Side-chain substitutions in a minibinder against a DUF4325 domain-containing protein

The target was a DUF4325 domain-containing protein from Cyclobacteriaceae.

Target sequence: MIQLTEILGKPIAILHSDGLKVYDAIMEELVTNGTVELNFEGVSTCTTAFLNASLGKVLINSPKSTDLIQILNADNSTLEKIQWVKQNALDQARREAREESLREYLENA

Starting binder sequence: SKYQKRFKKLYKEFSKYLLEYLRLRKKGKLTKKKYRRLKRILIRIAKEARKVYEKSGGEIPLEDLEGLEEVTQAVPEAQ

Predicted complex (target, then binder):
Amino acid sequence: MIQLTEILGKPIAILHSDGLKVYDAIMEELVTNGTVELNFEGVSTCTTAFLNASLGKVLINSPKSTDLIQILNADNSTLEKIQWVKQNALDQARREAREESLREYLENA
Amino acid sequence: SKYQKRFKKLYKEFSKYLLEYLRLRKKGKLTKKKYRRLKRILIRIAKEARKVYEKSGGEIPLEDLEGLEEVTQAVPEAQ
Repeated sequence: MIQLTEILGKPIAILHSDGLKVYDAIMEELVTNGTVELNFEGVSTCTTAFLNASLGKVLINSPKSTDLIQILNADNSTLEKIQWVKQNALDQARREAREESLREYLENA
Repeated sequence: SKYQKRFKKLYKEFSKYLLEYLRLRKKGKLTKKKYRRLKRILIRIAKEARKVYEKSGGEIPLEDLEGLEEVTQAVPEAQ
């Protein structure tokens, strides 16, 4: 389980650069345990900038991890931002996969 | 870099006032006057942070600045 306030040292999750620290923790947990619980207990402010760098980056790089990441103790405002970030990340991952397939096709034509 | 140090200093100041806002809101002590003052301070700091970002030549990630700006747009008056 990842306790966000412990990684951040404060009850706010604002900066993209702080999100990158959480991204590293999520990836380590996925490698070690195969699943991760992301605990928002004590987080009073959470931005999409932070979420894009953490959860969003995980899903862009590994969209199959969607079902391996459980969100704990997030309020409704945070859950709405999380849903928005997840949808955008998965859409981006799908677009990148399509572009890579097109590039490979054109190179082999 | 002097721009990274300045941005960190602005972020510390921003965090101080944001935490005061959150503390007052949680305790039900956030008056309309205090809310307006704290929001104005947060906006001022975010504007200063944007100026630092613009001078930094890419040393400050745009997305860090955008995080501060997002907070200023989403700080609700206390219930």

All structures and effects on binding described here were computed from predicted models of the interface, and none was measured.

The starting binder served as the initial reference. The first mutant changed its Ser15 to Met, Leu22 to Met, Glu63 to Arg and Gly67 to Ala. Leu22 had rested against target Ser44 and Glu63 against target His16, while the two small residues only grazed the target. The set was predicted to diminish binding greatly. No reliable pose emerged, which left the cause unresolved.

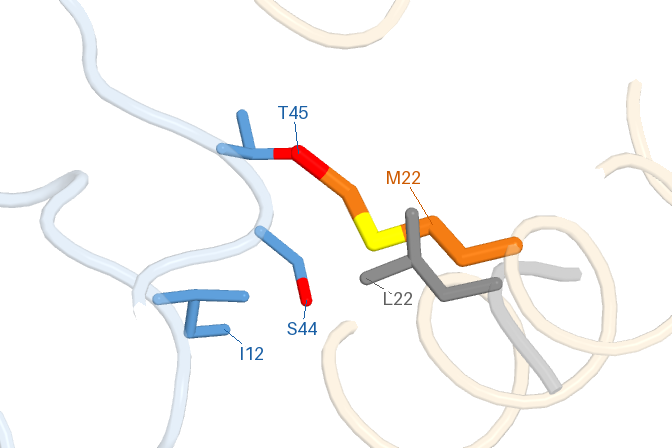
Leu22 to Met near target Ile12, Ser44 and Thr45, with the old side chain gray, the new one orange and target residues blue. In every panel, a dashed line is a polar contact in that particular model; a bond that most other predictions lack is treated as absent in the text.

The second mutant combined Tyr11 to Ile, Ser15 to Pro, Leu18 to Ile and Leu68 to Gln. Tyr11 had lain against target Lys10 and Leu15, Leu18 against target Ile12, and Leu68 against target Leu15. It underperformed badly in silico. Ile11 missed Lys10, Gln68 hardly reached Leu15, and binder Asp64 lost its contact with that leucine. Poorer burial of Leu15 was a plausible cause, as was a proline within the binder's first helix.

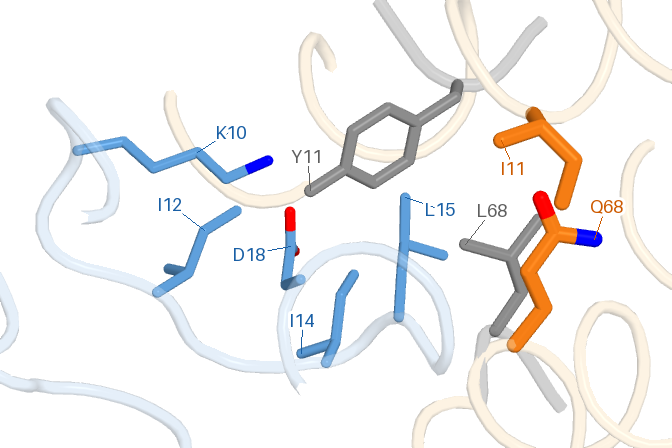
Tyr11 to Ile and Leu68 to Gln near target Lys10 and Leu15.

Next came Tyr11 to Gly, Leu22 to Ile, Glu63 to Asp and Leu68 to Gln, at positions that had met target Lys10, Leu15, His16 and Ser44. Predicted binding was sharply reduced, and the binder could not be placed with confidence. Losing both the ring and the leucine may have left target Leu15 exposed.

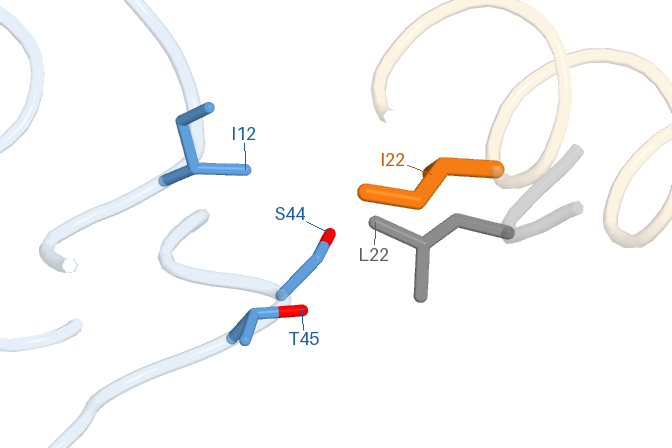
Leu22 to Ile near target Ile12, Ser44 and Thr45.

The fourth mutant carried Tyr11 to Phe, Glu63 to Asp, Asp64 to Asn and Leu68 to Ser. Asp64, in the third helix, had hydrogen-bonded to the backbone of target His16 and Ser17 and to the Ser17 side chain. This mutant came out far behind in the prediction, without a dependable pose. A carboxylate suits the free backbone NH groups at the start of a helix, and neutral Asn may have served less well.

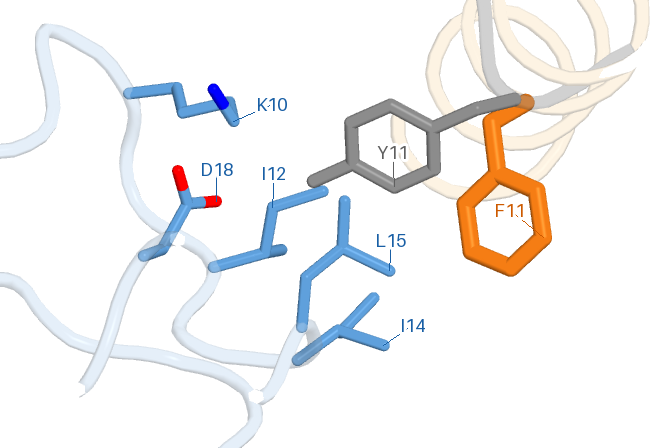
Tyr11 to Phe, laid onto the reference pose, near target Lys10 and Leu15.

Tyr11 to Trp was then paired with Glu70 to Met. Tyr11 had adjoined target Lys10 and Leu15, while Glu70 had touched target Thr47 and hydrogen-bonded to the backbone and side chain of Thr48. The pair was markedly inferior by the score. Trp11 reached target Ile12, Ile14 and Leu15, but binder Leu68 lost Leu15, and Met70 only brushed the threonines. The added nonpolar contact apparently could not offset the lost hydrogen bonds and disturbed packing.

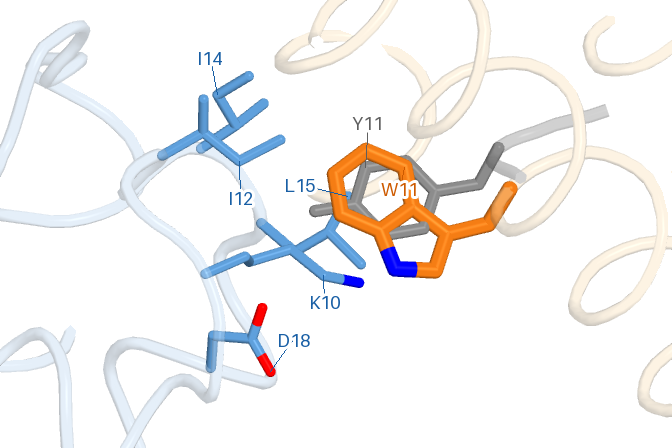
Tyr11 to Trp near target Lys10, Ile12, Ile14 and Leu15.

The sixth mutant comprised Tyr11 to Arg, Leu19 to Phe, Glu63 to Gln and Leu68 to Ala. Leu19 had sat against target Pro11, Glu63 against target His16, and the other two around target Leu15. It was predicted to diminish binding severely, and its pose was uncertain. A positive charge near target Lys10 and less nonpolar cover for Leu15 could both have contributed.

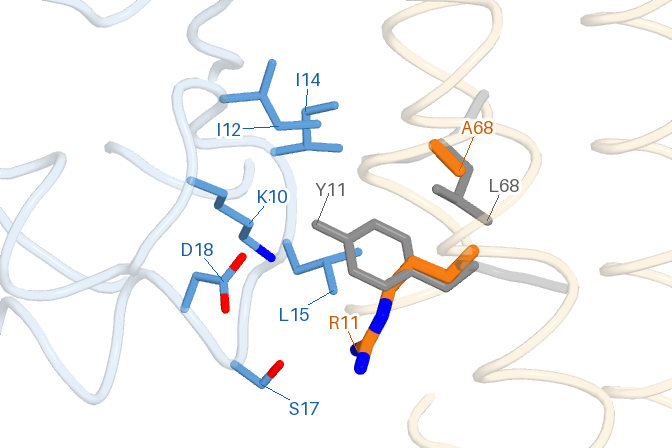
Tyr11 to Arg and Leu68 to Ala near target Lys10 and Leu15.

The seventh introduced Leu18 to Gln, Arg25 to Ala, Gly67 to Ala and Pro76 to Val. Leu18 had contacted target Ile12, and Gly67 had skimmed target Ile14, Thr47 and Ala49; the others had no lasting target contact. The mutant underperformed by a wide margin in silico. Gln18 traded Ile12 for a hydrogen bond to target Thr45, Ala67 settled against target Ile14 and Leu15, and binder Leu19 picked up Ile12. These contacts did not explain the loss.

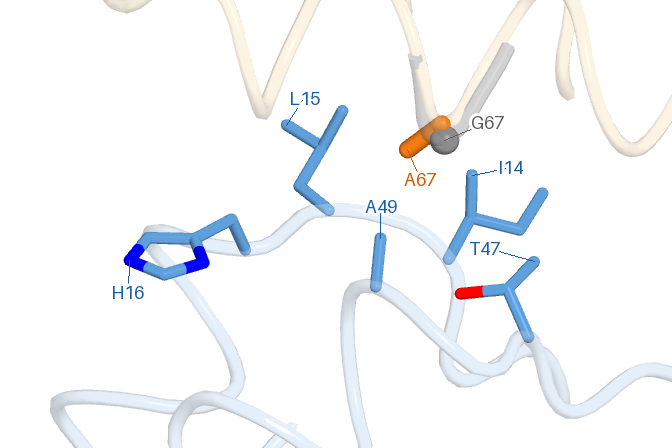
Gly67 to Ala near target Ile14, Leu15, Thr47 and Ala49.

Leu22 to Lys and Glu70 to Pro followed, replacing the residues facing target Ser44 and Thr48, respectively. Predicted binding was greatly reduced, with no trustworthy pose. Proline cannot reproduce the carboxylate's hydrogen bonds and may have distorted the third helix, although the lysine's part was unknown.

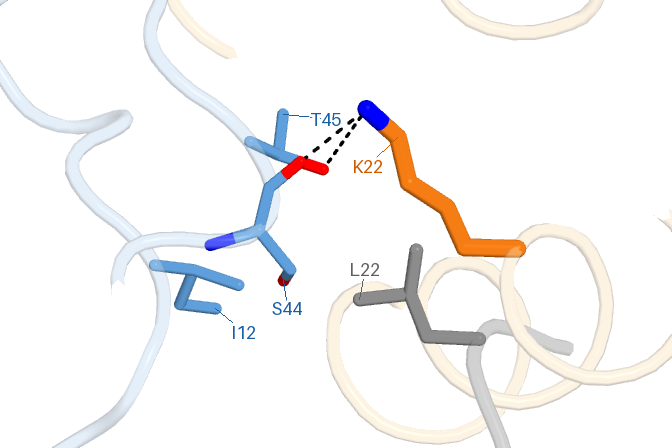
Leu22 to Lys near target Ile12, Ser44 and Thr45.

The ninth mutant changed the same neighbours of target Ser44 and Thr48, with Leu22 to Ile and Glu70 to Lys. It came out behind in the prediction. Ile22 kept Ser44 and added target Thr45, and binder Ser15 and Leu19 gained contacts, but Lys70 made no persistent one. The missing hydrogen bonds to Thr48 probably outweighed those gains.

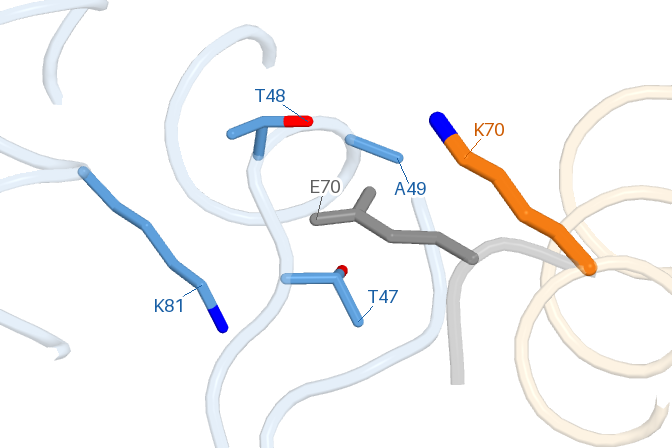
Glu70 to Lys near target Thr47, Thr48, Ala49 and Lys81.

The tenth combined Tyr21 to Phe, Leu22 to Val, Glu63 to Gln and Glu70 to Asp. Tyr21 had not engaged the target, whereas the others had met target Ser44, His16 and Thr48, respectively. By the score, it was far inferior. Val22 retained Ser44 and Gln63 hydrogen-bonded to His16, but Asp70 lost hold of the target. Charge alone seemed insufficient there, since Asp, one methylene shorter than Glu, apparently could not reach Thr48.

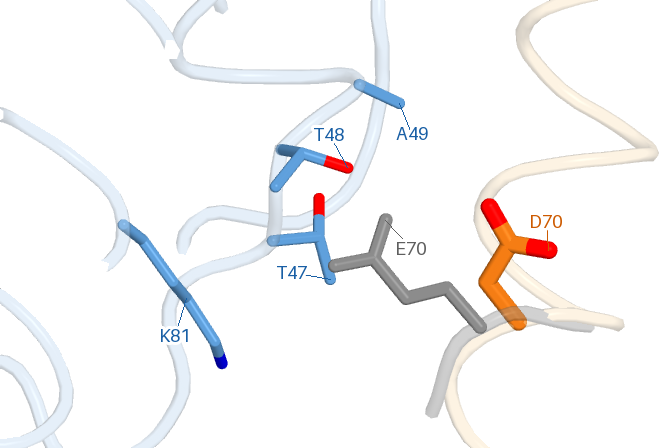
Glu70 to Asp near target Thr47, Thr48, Ala49 and Lys81.

Another mutant brought together Leu18 to Asp, Tyr21 to Phe, Glu63 to Gln and Gly67 to Ala. Leu18 had touched target Ile12, Glu63 target His16, and Gly67, faintly, target Ile14. Predicted binding was essentially unchanged, and the reference was kept. Asp18 hydrogen-bonded to target Thr45, Gln63 stayed against His16, and Ala67 contacted target Ile14 and Leu15. All four thus appeared tolerable together, which pointed away from Phe21, Gln63 and Ala67 as sole causes of earlier losses.

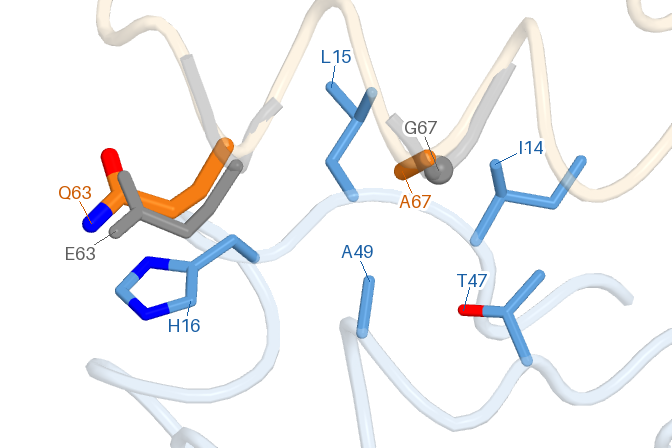
Gly67 to Ala and Glu63 to Gln near target Ile14, Leu15 and His16.

The twelfth mutant carried Leu22 to Phe, Asp64 to Glu, Leu68 to Met and Glu70 to Lys. The original residues had contacted target Ser44 and Leu15 and supplied the hydrogen bonds to target His16, Ser17 and Thr48. It underperformed heavily in silico and yielded no convincing pose. Lengthening one hydrogen-bonding acid while reversing the other's charge may have undone both attachments.

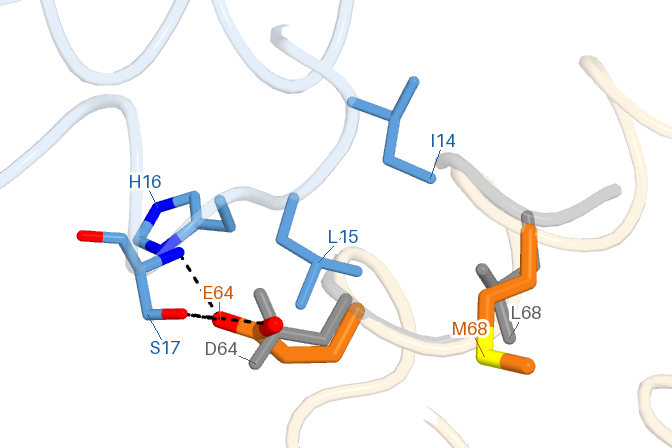
Asp64 to Glu and Leu68 to Met near target Leu15, His16 and Ser17.

Tyr11 to His, Leu18 to Val, Glu63 to Gln and Asp64 to Ala were tested next, at positions lining the target from Lys10 to Ser17. The prediction put this mutant far behind, and its placement was unreliable. Ala has no side-chain acceptor to replace Asp64, and His offers less nonpolar surface than Tyr; either could have mattered.

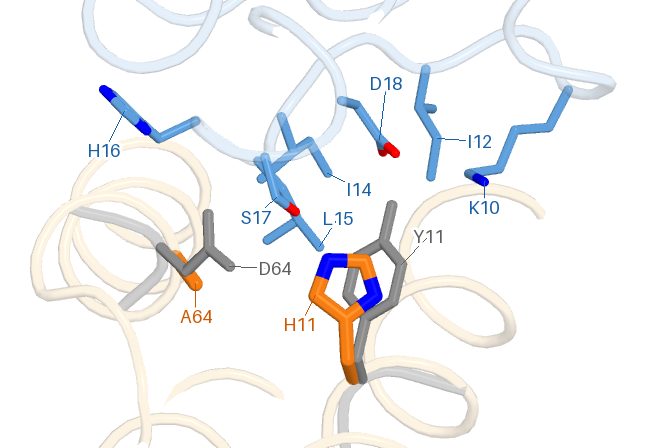
Tyr11 to His and Asp64 to Ala, laid onto the reference pose, near target Lys10, Leu15, His16 and Ser17.

The fourteenth mutant paired Tyr11 to Lys with Gly67 to Arg. Tyr11 had covered target Lys10 and Leu15, and Gly67 had lain just within reach of target Ile14, Thr47 and Ala49. The pair was predicted to diminish binding drastically, and no pose was well supported. Both placed long, charged side chains near nonpolar surface, and Arg probably lacked room.

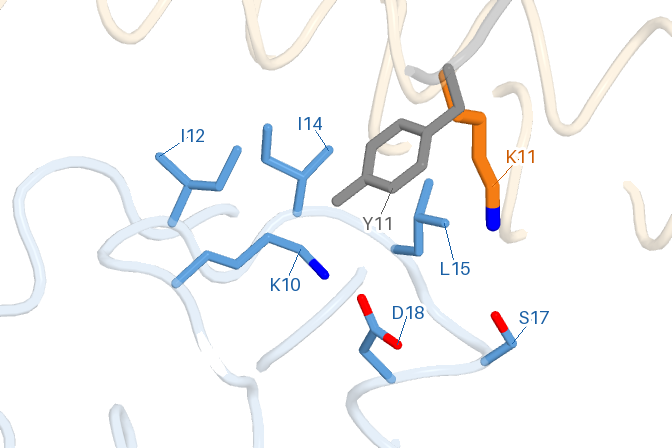
Tyr11 to Lys, laid onto the reference pose, near target Lys10 and Leu15.

Leu19 to Ile was then combined with Pro61 to Ser. Leu19 had rested on target Pro11, while Pro61, in a loop, had no regular target contact. This mutant outperformed the reference in silico and replaced it. Ile19 touched both Pro11 and target Ile12, binder Leu22 reached target Thr45, and Ser61 remained out of contact. The branched side chain may have fitted this nonpolar patch better, but similar contacts had appeared in poorer mutants, and an effect of the loop could not be excluded.

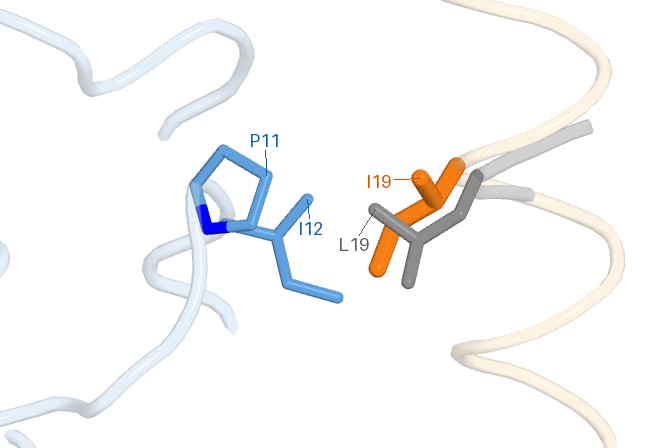
Leu19 to Ile near target Pro11 and Ile12.

The new reference received Lys12 to Glu, Leu22 to Asp, Glu63 to Gly and Leu65 to Val. Leu22 had leaned on target Thr45 and Glu63 on target His16; the other two had no stable target contact. Predicted binding was improved, and this mutant became the reference. Glu12 formed a salt bridge with target Lys10, and Asp22 hydrogen-bonded to target Ser44 and Thr45. Binder Phe7 gained target Leu15, although Ile19 lost target Ile12 and Gly63 scarcely met His16. Matching an acid to the lysine and another to the two hydroxyl-bearing residues probably helped, but no substitution was tested alone.

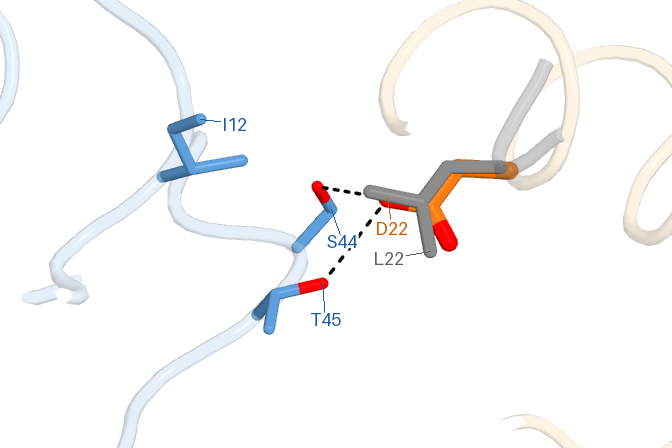
Leu22 to Asp near target Ile12, Ser44 and Thr45.

That design was given Glu12 to Tyr, Ile19 to Met, Leu68 to Glu and Glu70 to Asp. The old residues had, respectively, paired with target Lys10, touched target Pro11, touched target Leu15, and hydrogen-bonded to target Thr48 and Ala49. The result was much inferior by the score, with no credible pose. Removing the salt bridge, placing a charge beside Leu15 and shortening residue 70 were all plausible causes.

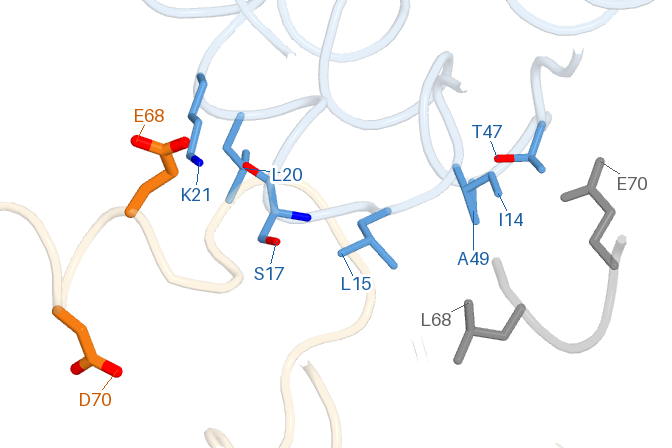
Glu70 to Asp and Leu68 to Glu, laid onto the reference pose, near target Leu15, Thr47 and Ala49.

The best design overall was the sixteenth mutant, which carried Glu12, Ile19, Asp22, Ser61, Gly63 and Val65. It outperformed the starting binder in silico, with a confidently modelled interface.

Final binder sequence: SKYQKRFKKLYEEFSKYLIEYDRLRKKGKLTKKKYRRLKRILIRIAKEARKVYEKSGGEISLGDVEGLEEVTQAVPEAQ

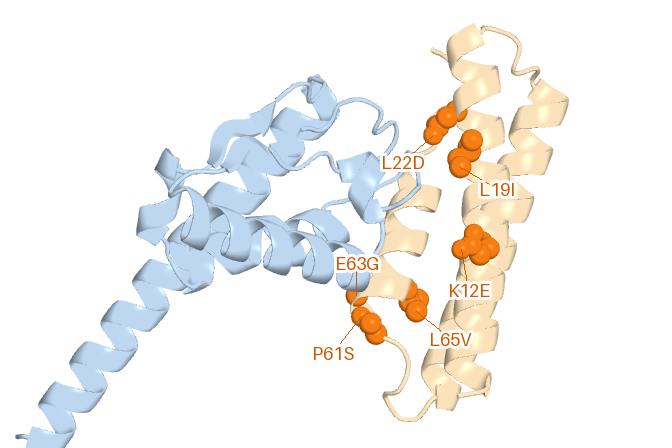
The final complex, with the target pale blue, the binder pale orange and side chains that differ from the start as orange spheres.

The predictions favored a binder that covered the target's nonpolar loop and secured its polar edges with acids. Binder Phe7, Tyr11 and Leu68 surrounded target Leu15, Phe14 and Val71 met target Ile14, and Leu18 and Ile19 covered target Ile12 and Pro11. Binder Asp64 hydrogen-bonded to target His16 and Ser17, and Glu70 to target Thr48 and Ala49, each at the start of a helix. Glu12 opposite target Lys10 and Asp22 opposite target Ser44 and Thr45 were favored as part of one set. Binder positions 18 and 63 appeared more permissive, and position 67 accepted Gly or Ala.

Every mutant that replaced Tyr11, Asp64, Leu68 or Glu70 fared worse in the prediction, even with similar side chains, though always alongside other substitutions. The predictions therefore favored keeping these four and avoiding acids of altered length at 64 and 70, charged or polar replacements beside target Leu15, bulk at 67, and proline within the contacting helices.